Review of nanobody variants against the Candida glabrata GCN5 bromodomain

The starting design was a 118-residue nanobody, modelled with all three CDR loops against the bromodomain of the histone acetyltransferase GCN5 from Candida glabrata. All structures were predicted, and every binding outcome was computed from them rather than measured.

Target sequence: PKRGPHYAAIQNILVELQNHAAAWPFLRPVNKEEVPDYYEFIKEPMDLSTMELKLENNKYEKMEEFIYDARLVCNNCRLYNGENTSYYKYANRLEKFFNNKVKEI

Starting nanobody: QVQLVESGGGMVQPGGSLRLSCAASGFTLSNYPMSWVRRAPGKGPEWVSTIDQILDEINYADSVKGRFTISRDNAKNTLYLQMNSLKPEDTALYYCAAHLSYLAPGHWGQGTQVTVSS

In silico complex, binder last:
Amino acid sequence: PKRGPHYAAIQNILVELQNHAAAWPFLRPVNKEEVPDYYEFIKEPMDLSTMELKLENNKYEKMEEFIYDARLVCNNCRLYNGENTSYYKYANRLEKFFNNKVKEI
Amino acid sequence: QVQLVESGGGMVQPGGSLRLSCAASGFTLSNYPMSWVRRAPGKGPEWVSTIDQILDEINYADSVKGRFTISRDNAKNTLYLQMNSLKPEDTALYYCAAHLSYLAPGHWGQGTQVTVSS
Repeated sequence: PKRGPHYAAIQNILVELQNHAAAWPFLRPVNKEEVPDYYEFIKEPMDLSTMELKLENNKYEKMEEFIYDARLVCNNCRLYNGENTSYYKYANRLEKFFNNKVKEI
Repeated sequence: QVQLVESGGGMVQPGGSLRLSCAASGFTLSNYPMSWVRRAPGKGPEWVSTIDQILDEINYADSVKGRFTISRDNAKNTLYLQMNSLKPEDTALYYCAAHLSYLAPGHWGQGTQVTVSS
């Protein structure tokens, strides 16, 4: 089957994440050519476009798998960037939004 | 296509004022942090000011605080820099810059020249 039991809920939350003002850094994978050391430092890269592909390939059987990836997006950003950077702050904003959406499930 | 076009530069006497404009196309200016950067003759780039609507933050270099004001008009997709009390050391090519990709170098316009002299 192409669609799991959580497809609609995950799709809705993912679209809302993608449209959030603070999401712009996390919409696509980090460009290896522009940031060559990124993938040496971040061993579990994740971004919102990859999450969309995983959803469409039926990789989210449990809601917890989706939540893990969403937190990974924000956690990777905070691990790679310093606390005082704008990127760190965008990750905080996006995760706060995400937490509110998870509470509505 | 992303494009940034600066304008409003010119020659002005010390103590004078100028307002720079940066017309953006190919993206919505208010969705990204926007900066003014200047390059004085023979020097590297110097950050001047940043406006970030996502974080509701405006920041200035110490050298321009109290004299320069960054602003935007979202309906015109345009960034501004109001420069008051201009000094000869403000003489530079002024660029606006947009960071449109995570961790990648920013996009820059061609710049507009500001010359402050007697």

Numbering is sequential along each chain, with no antibody scheme, and residues are the nanobody's unless marked as the target's. In CDR1, Y32 and P33 rested against target W24. In CDR2, D52 hydrogen-bonded to target Y90, I54 and L55 lay against the same ring and its neighbours, and E57 formed a salt bridge with target K89. In CDR3, Y102 sat among target P25, F26, V30 and Y87 and hydrogen-bonded to target N81. L103 nestled against target V35, Y38, Y80 and Y87, and A104 touched target E34.

1. D52M+Y102L was predicted to bind far more weakly than the start. Neither new side chain can make the old hydrogen bonds, from D52 to target Y90 and from Y102 to target N81. The candidate could not be placed reliably, and either loss may have been responsible.

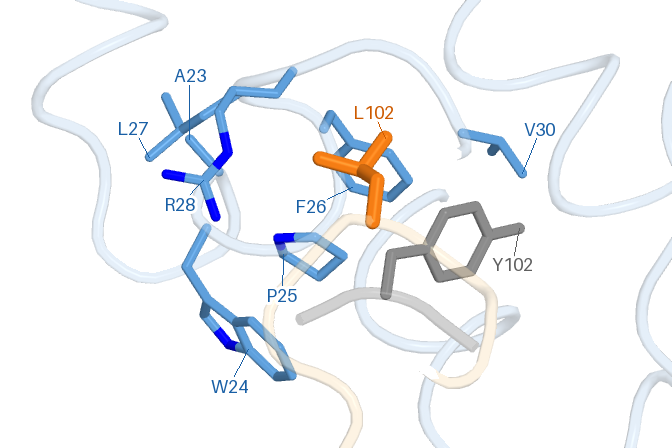
Y102L near target W24, P25, F26 and V30, with the old side chain gray, the new one orange and target residues blue. Only one of the repeated predictions is pictured each time, with dashes for its possible hydrogen bonds; the text follows the consensus of the predictions, so the two can differ.

2. N31I+L103I came out far behind the start in the prediction. N31 had only grazed target W24, whereas L103 had occupied a largely aromatic patch. Isoleucine branches closer to the backbone and may have fitted that patch poorly, but no dependable pose emerged to check this.

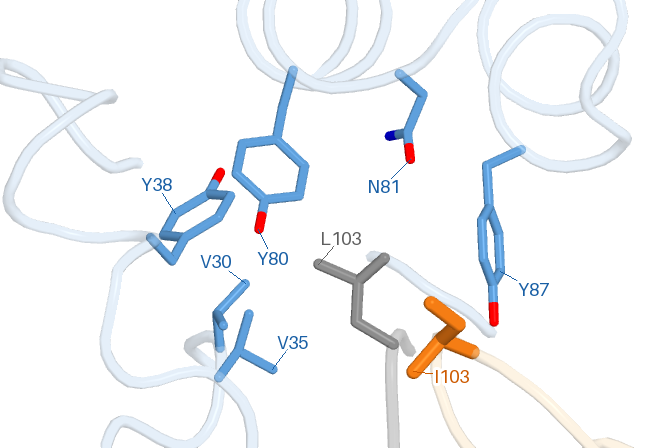
L103I laid onto the earlier pose, among target V35, Y38, Y80 and Y87.

3. P33M+E57Q underperformed the start in silico. M33 touched target S86 in place of target W24, and Q57 made a hydrogen bond to target K89 where there had been a salt bridge. Giving up either the ring contact or the charge pairing could explain the decline.

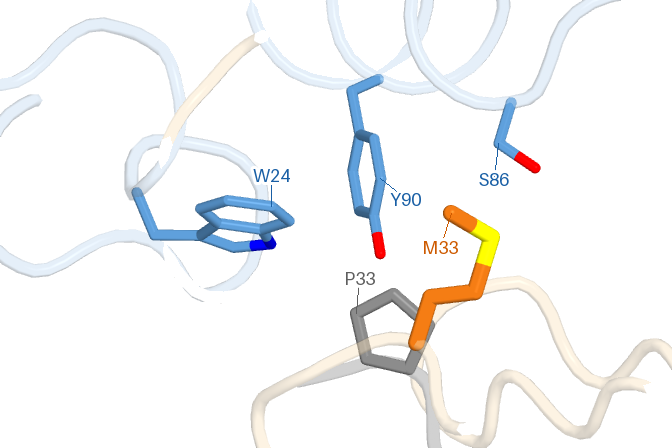
P33M with target W24, S86 and Y90.

4. H99A was expected to reduce affinity sharply relative to the start. This CDR3 histidine had only brushed target W24, so its contacts did not explain the result. The candidate had no trustworthy pose, and one possibility is that the larger side chain had supported the loop's shape.

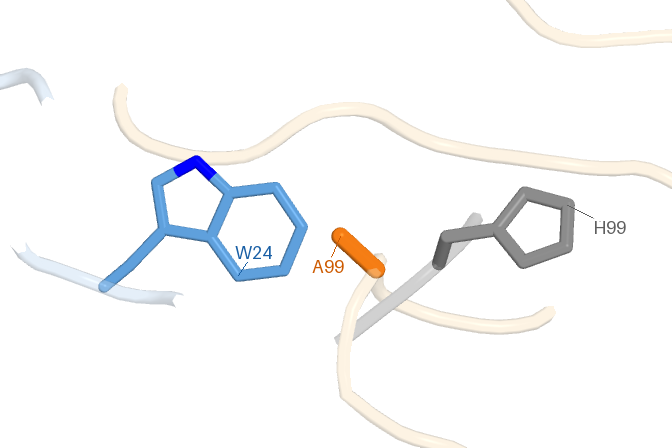
H99A beside target W24.

5. P33L was predicted to bind much worse than the start, which remained the current lead. Proline had lain against target W24, while the leucine variant found no convincing placement. Proline is compact and restrains the backbone, and either property may have mattered here.

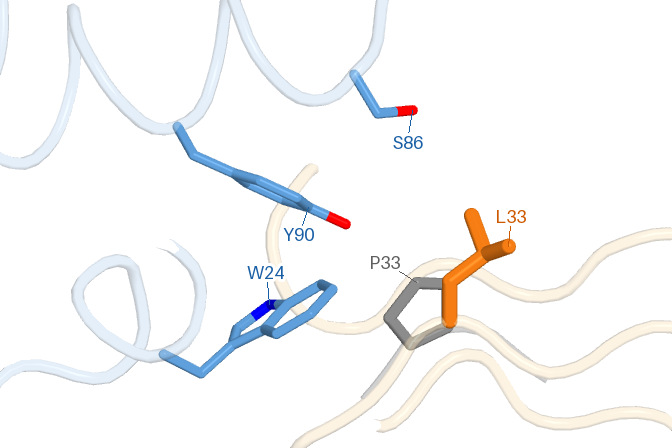
P33L laid onto the earlier pose, near target W24, S86 and Y90.

6. Y32H+S101R was predicted to bind more tightly than the start and became the current lead. H32 preserved the ring contact with target W24. S101 had only skimmed target W24 and Y87, but the longer, positive R101 formed a salt bridge with target E34. That pairing was the likelier contributor, although the mutations were not separated.

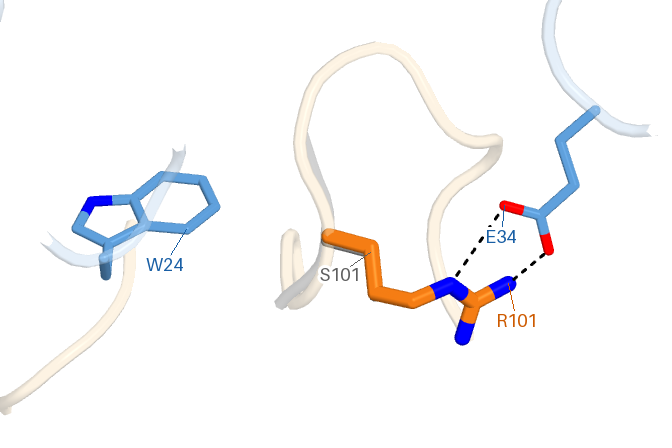
S101R with target W24 and E34.

7. I54L+L55K fell far behind the current lead in the prediction. I54 had contacted target A21, A22, W24 and Y90, and L55 had lain against target S86, K89, Y90 and R93. The new pose was uncertain. A lysine beside target K89 and R93 could be repelled, and the altered branching at 54 may also have hurt.

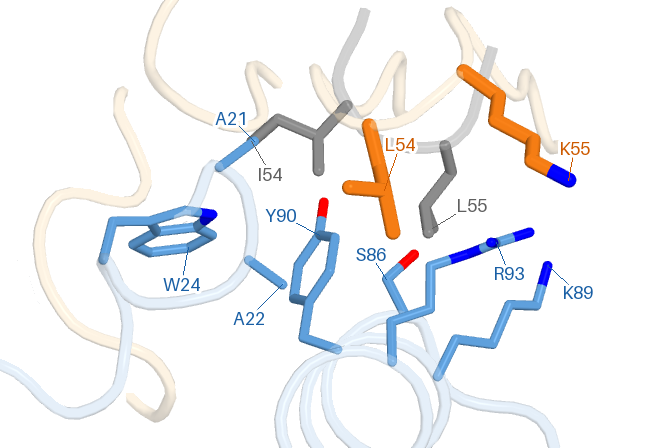
I54L+L55K with target A21, A22, K89, Y90 and R93.

8. N31R+G106E outperformed the current lead in silico, and both mutations were carried forward. Where N31 had made little contact, R31 reached the backbone of target N19 and H20 with hydrogen bonds. H99 settled against target W24, while Y102 lost target F26 and A104 lost target E34. Position 106 made no consistent contact before or after, which suggests, without proving, that arginine drove the gain.

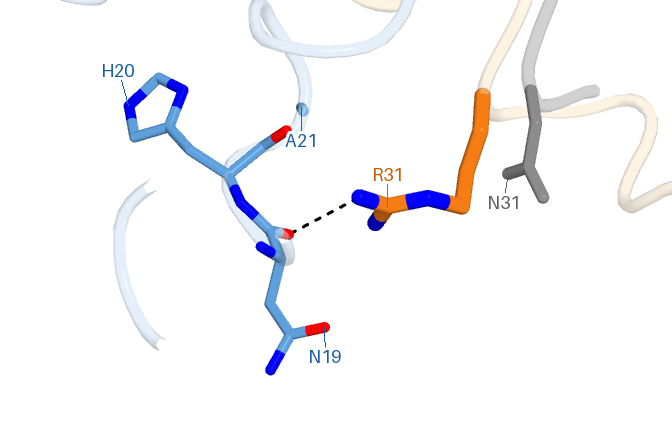
N31R with target N19, H20 and A21.

9. P33W was predicted to bind far more weakly than the current lead. Tryptophan retained target W24 and added target S86, Y87 and Y90. However, R31 exchanged its bonds to target N19 and H20 for a backbone hydrogen bond to target W24, and H99 lost that ring. The extra bulk apparently disturbed neighbouring interactions worth more than those it added.

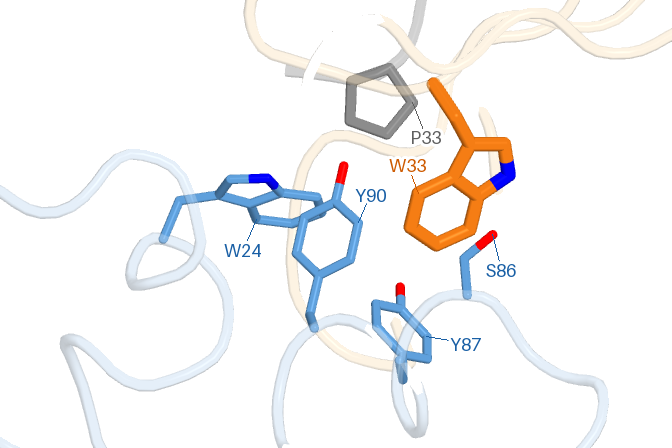
P33W among target W24, S86, Y87 and Y90.

10. P33M+D52L underperformed the current lead by a wide margin in silico. It replaced the proline against target W24 and the aspartate bonded to target Y90 with larger, nonpolar side chains. No reliable complex emerged, so crowding and a missing hydrogen bond remained only plausible causes.

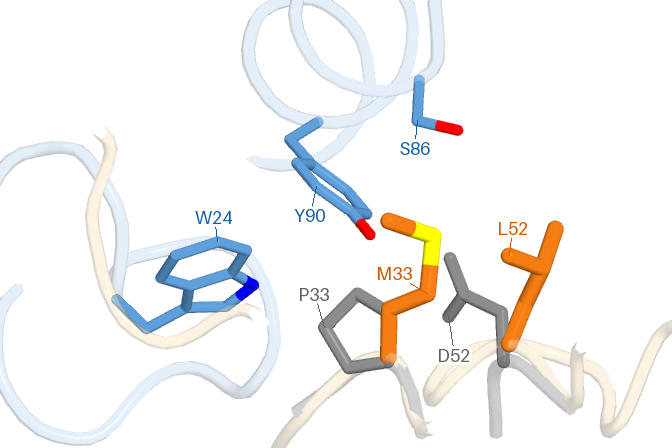
P33M+D52L laid onto the earlier pose, near target W24, S86 and Y90.

11. H99V+Y102F was expected to reduce affinity relative to the current lead. V99 still touched target W24. F102 stayed in the tyrosine's pocket but, lacking the hydroxyl, touched target N81 without hydrogen-bonding to it. It also picked up target Y38, which L103 lost. The missing bond was a reasonable explanation, though valine may have contributed.

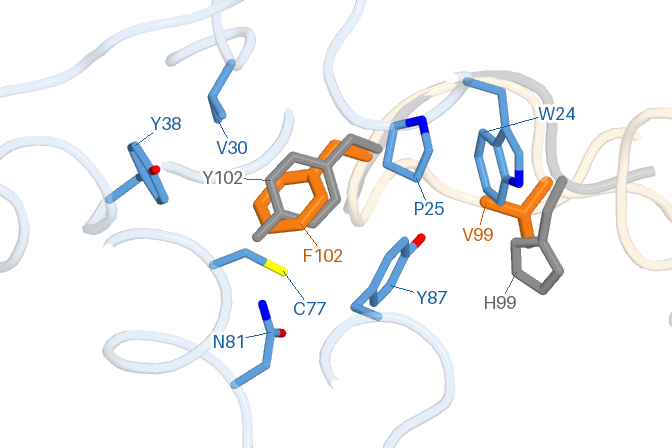
H99V+Y102F with target W24, P25, Y38, N81 and Y87.

12. R31M+D52H was predicted to bind much worse than the current lead. Methionine cannot reproduce arginine's hydrogen bonds to the backbone of target N19 and H20, and histidine changed both size and charge beside target Y90. The candidate's position was too uncertain to show which mattered more.

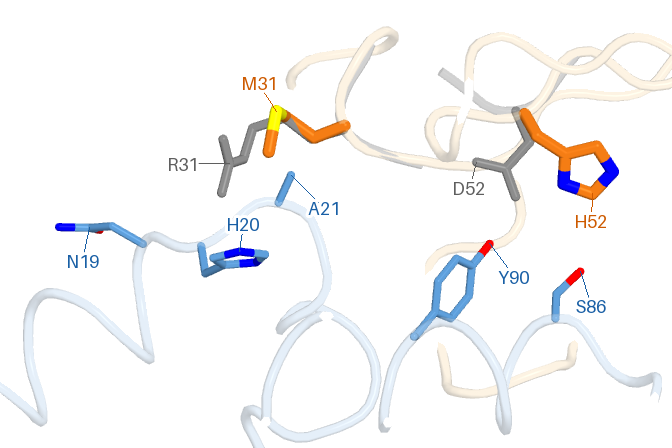
R31M+D52H laid onto the earlier pose, near target N19, H20 and Y90.

13. L29F+L103G came out far behind the current lead in the prediction. Neither residue at 29 steadily engaged the target. G103 kept the backbone hydrogen bond to target Y87 but surrendered leucine's packing against target V35, Y38, Y80 and Y87. This pointed to the side chain's importance, although F29 could have disturbed CDR1 internally.

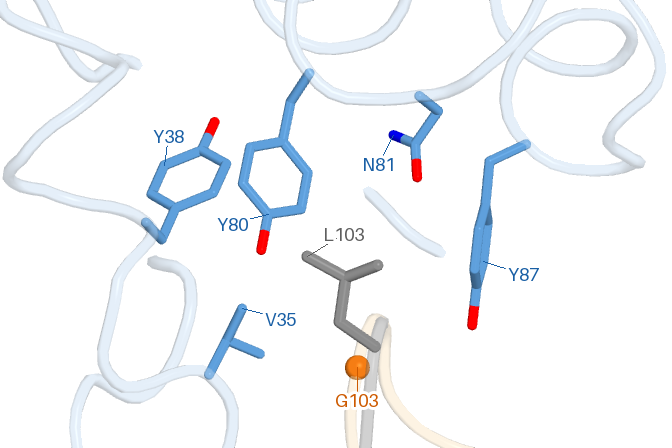
L103G with target V35, Y38, Y80 and Y87.

14. H32M+Y102F was expected to reduce affinity greatly compared with the current lead. M32 largely withdrew from target W24, F102 again lacked the bond to target N81, and R31 lost its bond to target H20. The drop exceeded that of the other Y102F candidate, hinting that a ring at 32 helped seat CDR1.

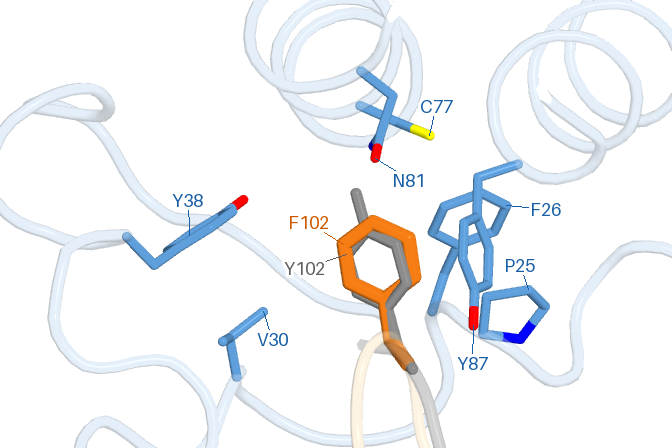
Y102F among target P25, F26, V30, C77, N81 and Y87.

15. L55S+L100I heavily underperformed the current lead in silico. L100 had scarcely met target W24, whereas L55 had covered target S86, K89, Y90 and R93. Small, polar serine would probably leave that helical surface exposed, but the model gave no firm placement and L100I may have shared the cost.

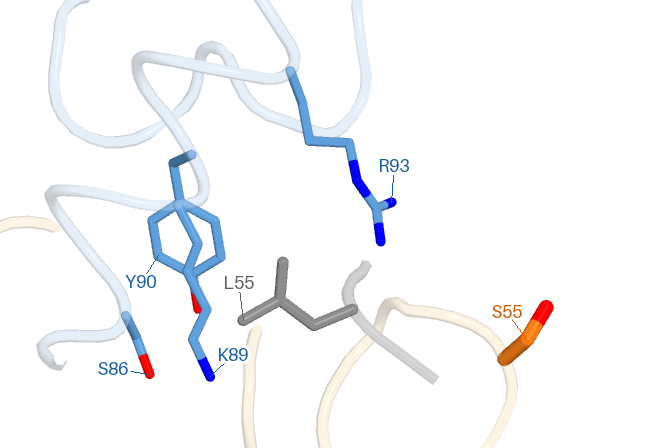
L55S laid onto the earlier pose, beside target S86, K89, Y90 and R93.

16. R101K was expected to enhance affinity over the current lead and was carried forward. Lysine maintained the salt bridge with target E34, and L103 gained contact with target V30. The slimmer cation may have let CDR3 settle more closely while preserving the charge pairing.

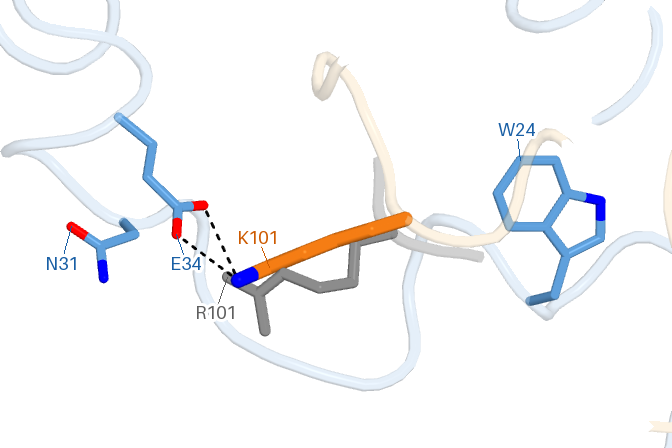
R101K with target W24, N31 and E34.

17. R31F+L103E was predicted to bind far more weakly than the current lead. It removed the arginine bonded to the backbone of target N19 and put a carboxylate where leucine had met the target's valines and tyrosines. Burying an unpaired charge is generally costly, though without a credible pose that explanation stayed an inference.

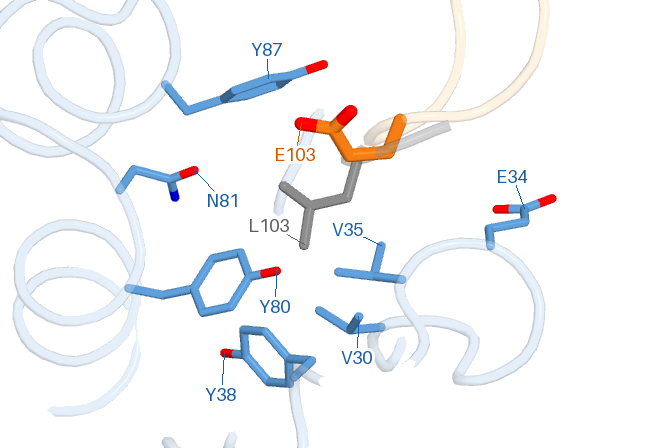
L103E with target V30, E34, V35, Y38, Y80 and Y87.

18. L103E+A104R finished far behind the current lead in the prediction. A104 had made only glancing contact with target Y87, and an arginine there did not make up for glutamate at 103. The binding orientation was again unresolved, consistent with a need for leucine's hydrophobic packing.

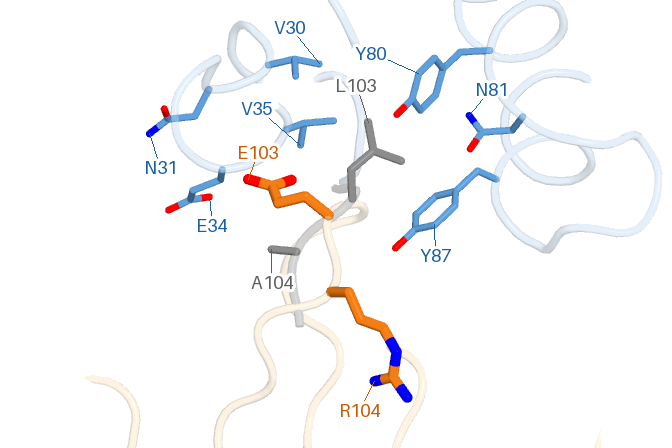
L103E+A104R with target V30, E34, V35, Y80 and Y87.

The best design overall was candidate 16, which carried N31R+Y32H+S101K+G106E relative to the start. It was predicted to bind far better than the start, and its interface was modelled with confidence.

Final nanobody: QVQLVESGGGMVQPGGSLRLSCAASGFTLSRHPMSWVRRAPGKGPEWVSTIDQILDEINYADSVKGRFTISRDNAKNTLYLQMNSLKPEDTALYYCAAHLKYLAPEHWGQGTQVTVSS

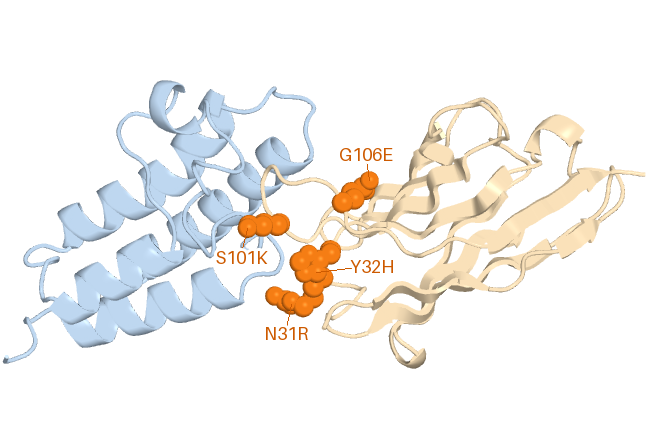
The whole final complex, with the target pale blue, the nanobody pale orange and side chains that differ from the start as orange spheres.

For this target, the predictions favored a CDR3 that combined hydrophobic packing with specific polar bonds. Y102 supplied a ring against target P25, V30 and Y87 and a hydrogen bond to target N81, while L103 filled the patch formed by target V30, V35, Y38, Y80 and Y87. A cation at 101 paired with target E34, with lysine ahead of arginine. H99, which alanine could not replace, ended up against target W24 and hydrogen-bonded to target Y87.

In CDR1, the favored arrangement had a ring at 32 and proline at 33 against target W24, with arginine at 31 reaching the backbone of target N19. In CDR2, it had D52 bonded to target Y90, aliphatic I54 and L55 around that ring, and acidic E57 opposite target K89. Only positions 33, 99 and 101 were varied alone, so the other preferences rested on paired mutations and modelled contacts, and E106 had no evident interface role. Within those limits, the predictions favored avoiding larger side chains at 33, loss of the hydrogen bonds at 52 and 102, polar or positive residues at 55, and any shrinking, rebranching or negative charge at 103.